The target was a DUF6883 domain-containing protein from Solirubrobacterales.

Target sequence: MSWPPIVGDRLPRAAEAFGITEKLVTYSLNIDHPDGGPKAKGFEQILGITLADVDHLAKTLCREVLDAVITNVRDNAPFGFVCGVRLPVTGLRERSDRVIVIQTAWHLEHADDRPRLVTAYISG

Starting nanobody, numbered sequentially along the chain: QVQLVESGGGLVQAGGSLRLSCAASGFIFNIIDMRWYRQAPGKEREWVAAILAKSGSTYYADSVKGRFTISRDNAKNTVYLQMNSLKPEDTAVYYCNVDVARNPDRSVNYWGQGTQVTVSA

In silico complex, binder last:
């Protein structure tokens, strides 16, 4: 493992990432969240993914993050770093022929910590 | 200094009920979402429930939906987990958790020490 995390490296302990379902249900797929609602609308409009599909999206993120590389690192002192990772997501139903690369952010508080999902969204 | 102190755990027979409490200090409680997690022996910590500060909306893991209720009392800076119809598979250490970051691009997480819940068959 490497510390601090470096752009171009893989996300440390990606296989043990956590907080994914919790963040999706409370924020990124939560249409009623004041800050997350626009992200939830984006998932629905572009990929056909809603809160009802949370288990599918969580499984996709768990799988795709294993092979992804860090695209940006933000200092989160004194609480470690937030790492950006871009992940491909295939749409559902009428959007199933569509693949969009989404933005995700992962918090690493200390060396040896499991990454925790901070946000996931489709950028315009 | 952020502190989270869980209490209310114990031994209960299957079908029984327990109410967990988490007393919080060191941050502005009424603007911060609160969560419960649990960790069974030999397993990874898993999410149980969340309550949003602004809307008061509650969310639950499928394994506890309909049996557990999360609530908060802003006057007492306390979050609760009412656990009904308990099953042996609910046996775990229960933790409350908070992310006190005001900016969604940051993450500042604190965990309590946990309270043991043991459900006997």

All structures here were computed, and every verdict on binding is a prediction from a score of the modeled interface, not a measurement.

## Mutant 1

Asp33→Pro, in CDR1, was far inferior to the starting design by the score. The aspartate had no steady contact with the target, yet the mutant could not be docked with confidence. Proline restricts the backbone and may have disturbed the loop, but the contacts offered no explanation.

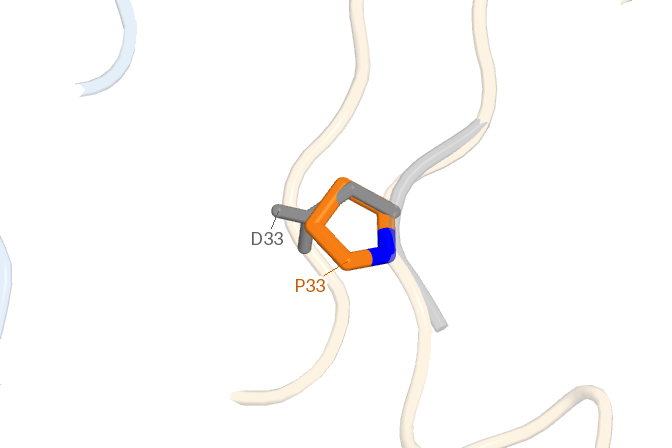
Asp33→Pro laid onto the earlier pose, with the old side chain gray and the new one orange; target residues, blue in these close-ups, are too distant to appear. Each close-up shows one of several predicted models, with close polar atoms joined by dashes; some don't hold up in repeat predictions, and the text doesn't count them.

## Mutant 2

Asn109→Tyr, in CDR3, left the score essentially unchanged. The asparagine had hydrogen-bonded to target Arg116, whereas the ring lay against that arginine and target Phe18. Binder Asn97 also lost its hydrogen bond to Arg116, while binder Asp99 gained a salt bridge to it. The exchange seemed even, and the starting sequence remained the working design.

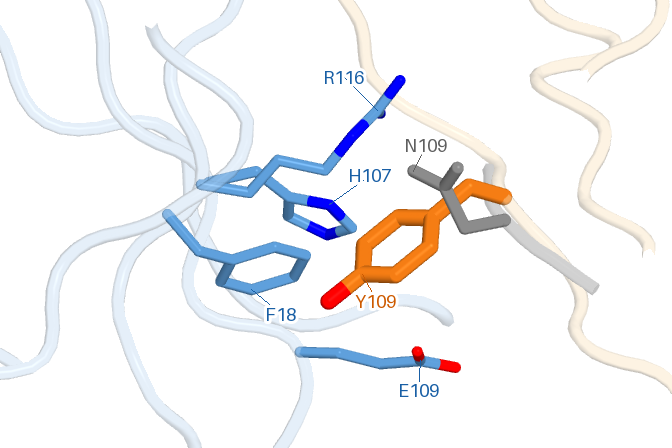
Asn109→Tyr with target Phe18, His107, Glu109 and Arg116.

## Mutant 3

Ile31→Lys/Asp33→Pro/Asn109→Tyr was superior by the score and became the working design. The pose shifted: binder Pro33 now rested on target Thr26, and binder Tyr109 hydrogen-bonded to target Glu22 while packing against Arg116. Position 31, in CDR1, made no steady contact before or after.

Binder Arg35 gained a hydrogen bond to target Thr26 and escaped the like charge of Arg116. Binder Lys54 reached target Asp32 and binder Asp99 paired with target Lys23, though binder Asn97 and Arg106 lost hydrogen bonds. Neither the proline nor the tyrosine had helped alone, and the lysine was never tried separately, so the credit belonged to the combination.

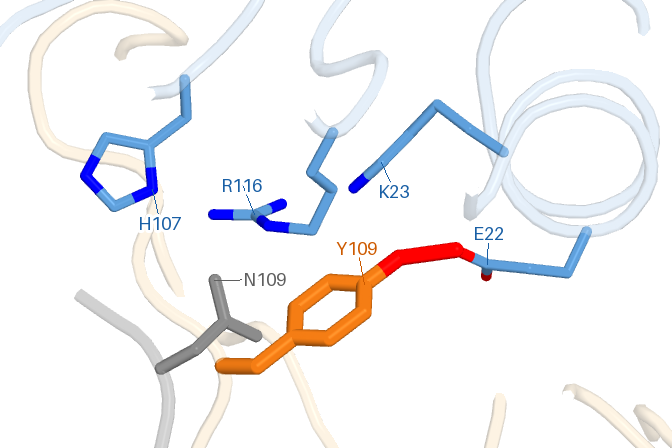
Asn109→Tyr with target Glu22, Lys23, His107 and Arg116.

## Mutant 4

By the score, Asn30→Ser/Ile32→Asn/Tyr59→Trp was superior, and all three edits were carried forward. The CDR1 positions, 30 and 32, had no steady target contact in either form. In CDR2, Tyr59 had packed on target Val25, and the tryptophan extended this to Leu51 and Val54. A broader ring covering an aliphatic patch was a plausible explanation, although that edit was not isolated.

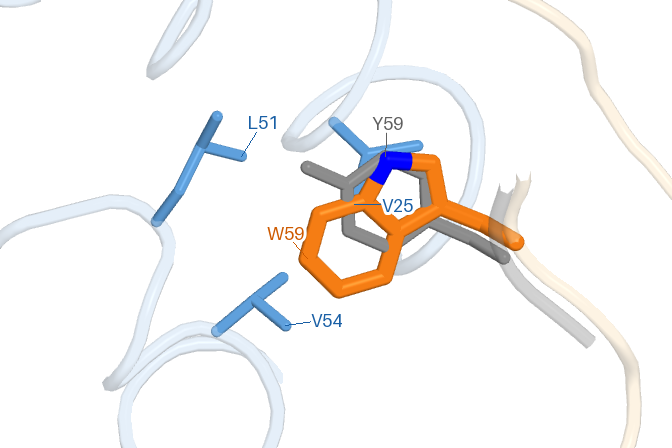
Tyr59→Trp with target Val25, Leu51 and Val54.

## Mutant 5

Tyr109→Glu proved far inferior to the working design by the score. The glutamate formed salt bridges with target Lys23 and Arg116, but gave up the ring's packing and its hydrogen bond to target Glu22. Binder Arg35, Tyr37 and Pro104 lost contacts with target Thr26, Phe18 and Thr119, respectively, despite gains at binder Pro33 and Asp105. Charge pairing was apparently a poor substitute for the ring, perhaps partly because acidic Glu22 lay nearby.

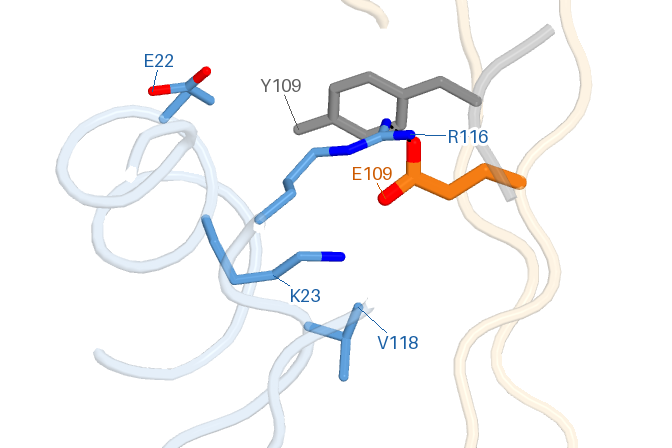
Tyr109→Glu with target Glu22, Lys23, Arg116 and Val118.

## Mutant 6

Three CDR3 edits, Arg102→Ala/Asp105→Pro/Tyr109→Phe, gave a far inferior score. Ala102 touched target Tyr27 in place of the arginine's salt bridge to target Asp35. Pro105 still packed on target Arg74 but could not pair with its charge. Phe109 stayed against target Arg116 but lacked the hydroxyl to bond with Glu22, which also lost its hydrogen bond from binder Tyr37. These polar losses probably added up, though their shares could not be separated.

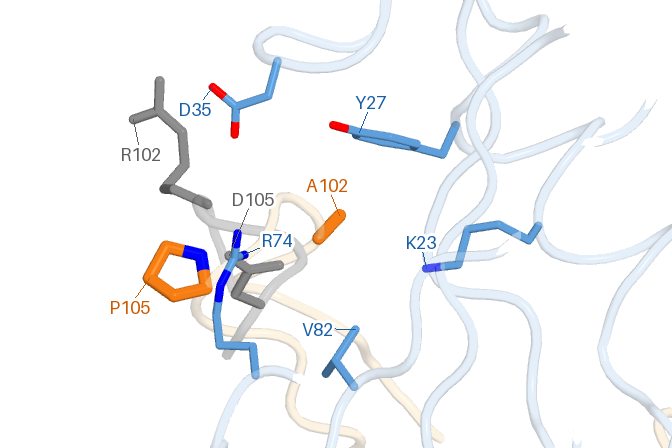
Asp105→Pro and Arg102→Ala with target Lys23, Tyr27, Asp35, Arg74 and Val82.

## Mutant 7

Leu52→Ile/Asp99→Glu/Arg102→Lys was far inferior by the score and yielded no reliable pose. In the working design, CDR2 Leu52 packed on target Thr26, while in CDR3 Asp99 bridged target Lys23 and Arg116, and Arg102 paired with target Asp35. Each edit preserved charge or hydrophobicity, suggesting that reach and branching mattered at one or more of these sites.

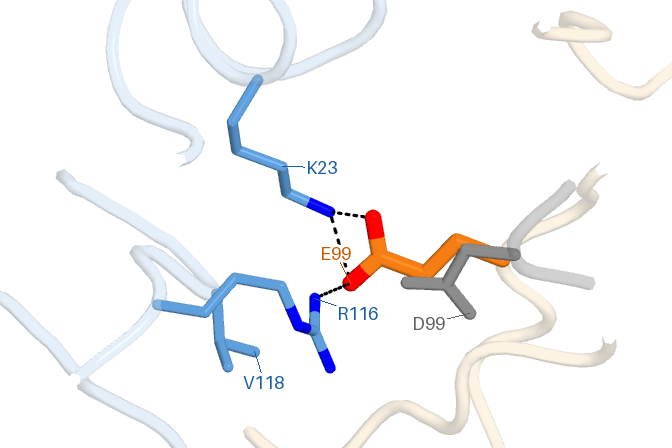
Asp99→Glu with target Lys23, Arg116 and Val118.

## Mutant 8

The reversion Tyr109→Asn scored as far inferior to the working design. No dependable pose emerged without the ring that had packed on target Arg116 and hydrogen-bonded to Glu22. The two residues had been interchangeable in the starting sequence, so the shifted binding mode seemed to have come to rely on tyrosine.

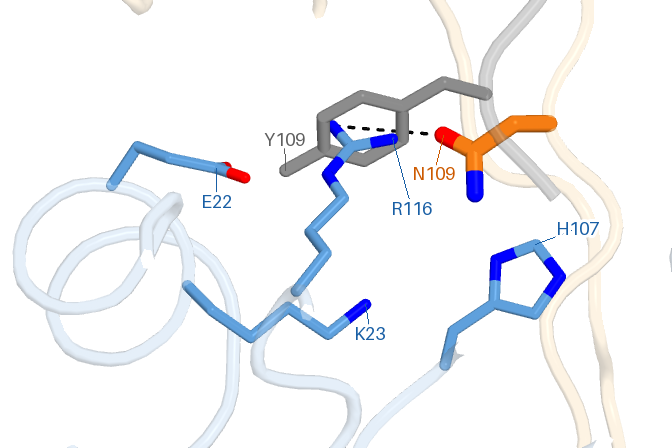
Tyr109→Asn with target Glu22, Lys23, His107 and Arg116.

## Mutant 9

With Val108→Gln, in CDR3, the score was inferior. Both side chains packed on target Phe79, so the contacts alone did not explain the drop. A flexible, polar amide may simply have suited that aromatic surface less well than a compact hydrophobic group.

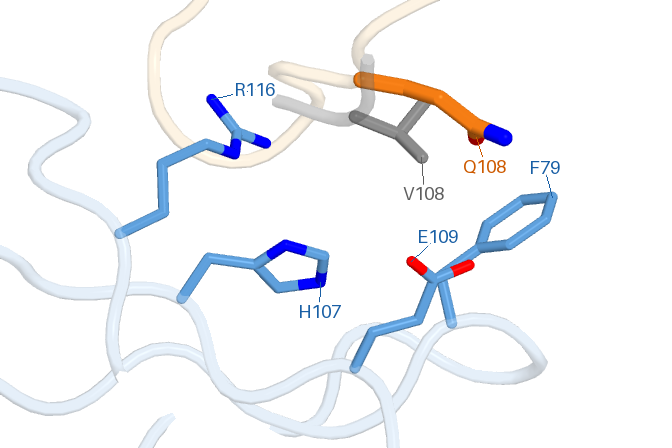
Val108→Gln with target Phe79, His107, Glu109 and Arg116.

## Mutant 10

Ser107→Ile, also in CDR3, was far inferior by the score and left the complex unresolved. The serine had hydrogen-bonded to target Arg116, touched Val118 and made a backbone hydrogen bond to Asn76. A bulky, branched side chain probably could not fit where the loop ran so close to the target.

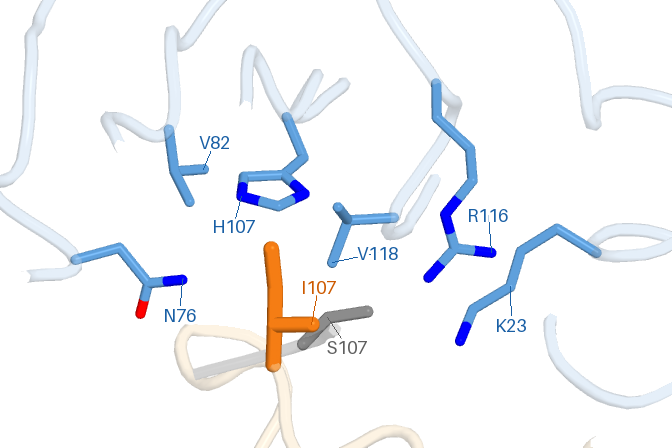
Ser107→Ile with target Lys23, Asn76, Val82, His107, Arg116 and Val118.

## Mutant 11

The score ranked Arg35→Tyr, in CDR1, far inferior. Tyrosine kept the packing on target Glu22 and Thr26 and the hydrogen bond to Thr26, but lost the salt bridge to Glu22. Binder Tyr109 also let go of Glu22, and binder Arg102 left target Asp35, while binder Ser107 picked up target His107. The arginine's charge appeared to be worth keeping even with target Lys23 close by.

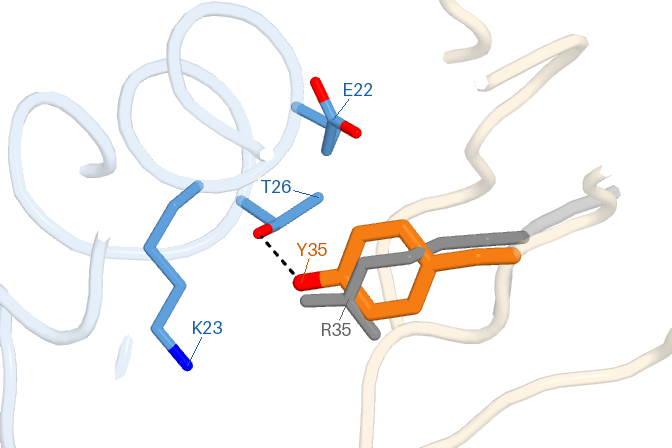
Arg35→Tyr with target Glu22, Lys23 and Thr26.

## Mutant 12

Arg35→Tyr/Ser55→His/Ser107→Ile was far inferior by the score, with no trustworthy placement on the target. The edits at 35 and 107 had each been damaging alone. Ser55, in CDR2, had only grazed target Asp32, and histidine there brought no rescue, though its own effect remained unknown.

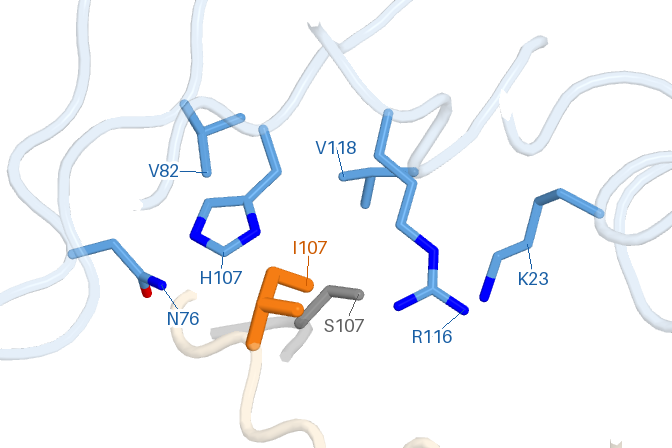
Ser107→Ile with target Lys23, Asn76, Val82, His107, Arg116 and Val118.

## Mutant 13

For Pro33→Arg/Pro104→Gly/Ser107→Asn, the score was far inferior and the docking uncertain. Binder Pro33 had rested on target Thr26, and CDR3 Pro104 on target Thr119. Removing both prolines may have loosened two loops while asparagine crowded the serine's site, but no single edit could be blamed.

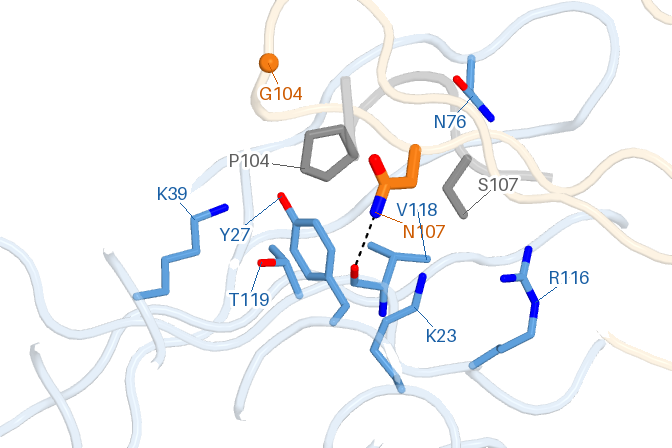
Ser107→Asn and Pro104→Gly with target Lys23, Tyr27, Lys39, Asn76, Arg116, Val118 and Thr119.

## Mutant 14

Ser107→Gly was superior by the score and became the working design. Glycine gave up the serine's contacts with target Asn76 and Val118 and hydrogen-bonded to Arg116 through its backbone. Binder Pro104 moved from target Thr119 to Tyr27, binder Asp105 engaged target Tyr27 and Lys39, and binder Arg102 released target Asp35. Having no side chain presumably let CDR3 settle more comfortably, consistent with the poor showing of larger residues here.

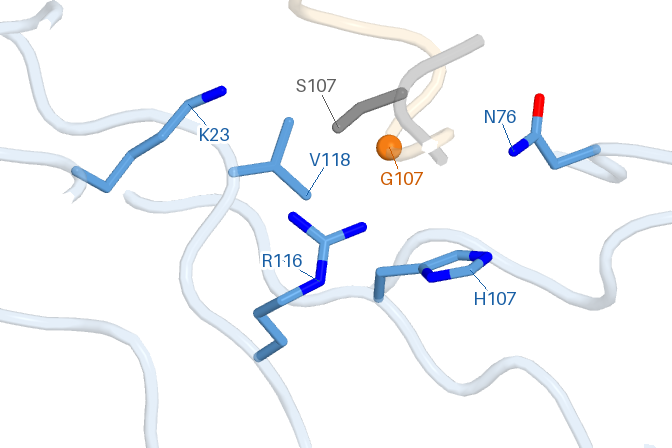
Ser107→Gly with target Lys23, Asn76, His107, Arg116 and Val118.

## Mutant 15

Asp105→Ile, in CDR3, earned a superior score and was carried forward. The aspartate's salt bridge to target Lys39 and hydrogen bonds to Tyr27 and Arg74 gave way to packing on target Phe79. Binder Pro104 left Tyr27, but binder Pro33 reached target His33, Ala101 met target Pro34, and Arg102 made a backbone hydrogen bond to target Asp35. Hydrophobic contact and a reseated loop seemed to outweigh the lost polar bonds.

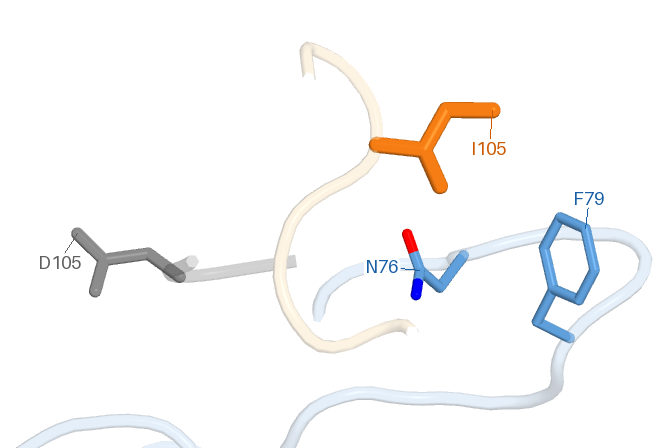
Asp105→Ile, with the old binder laid onto the new pose, beside target Asn76 and Phe79.

## Mutant 16

Leu52→Val/Asp99→Ser/Gly107→Ser was far inferior by the score and produced no convincing pose. It shortened the side chain resting on target Thr26, removed the charge paired with target Lys23, and restored a side chain where glycine had bonded to target Arg116. Any of these could have contributed.

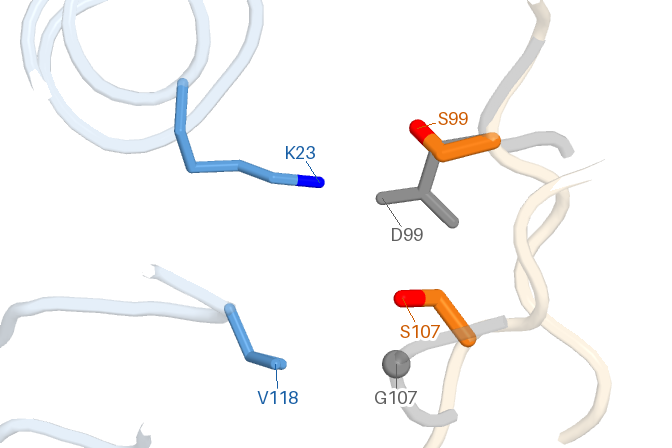
Gly107→Ser and Asp99→Ser laid onto the earlier pose, with target Lys23 and Val118.

## The best design and what the target favors

The best design was mutant 15, far superior to the start by the score and with a confidently predicted interface. It carried Asn30→Ser/Ile31→Lys/Ile32→Asn/Asp33→Pro/Tyr59→Trp/Asp105→Ile/Ser107→Gly/Asn109→Tyr.

Final sequence: QVQLVESGGGLVQAGGSLRLSCAASGFIFSKNPMRWYRQAPGKEREWVAAILAKSGSTWYADSVKGRFTISRDNAKNTVYLQMNSLKPEDTAVYYCNVDVARNPIRGVYYWGQGTQVTVSA

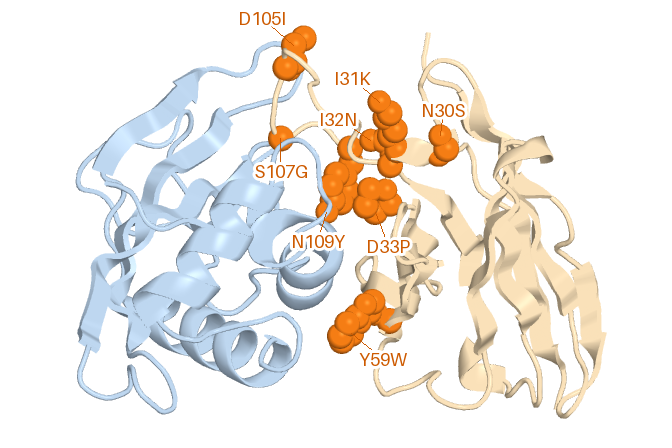
The whole final complex, with the target pale blue, the binder pale orange and side chains that differ from the start as orange spheres.

The predictions favored a binder built around the target helix bearing Glu22, Lys23 and Thr26. Glu22 took a positive charge from binder Arg35 and hydrogen bonds from binder Tyr37 and Tyr109, the latter also lying against target Lys23 and Arg116. Binder Asp99 countered Lys23, while Pro33 and Leu52 covered Thr26. Framework Trp47 packed on the same helix and Glu44 paired with target Arg13 and Arg114, though neither was varied.

Around this core, the models favored hydrophobic side chains at binder 105 and 108 against target Phe79, and glycine at 107, whose backbone met target Arg116. The best design also had a large aromatic at 59 over target Val25, Leu51 and Val54, and arginine at 102 beside target Asp35, both tested only alongside other edits.

The predictions argued against bulk at binder 107, a polar amide at 108, and giving up Arg35 or, once the pose had shifted, Tyr109. They also cautioned against changing 52, 99 and 102 together, even conservatively, and against using Pro33 without the edits that accompanied it.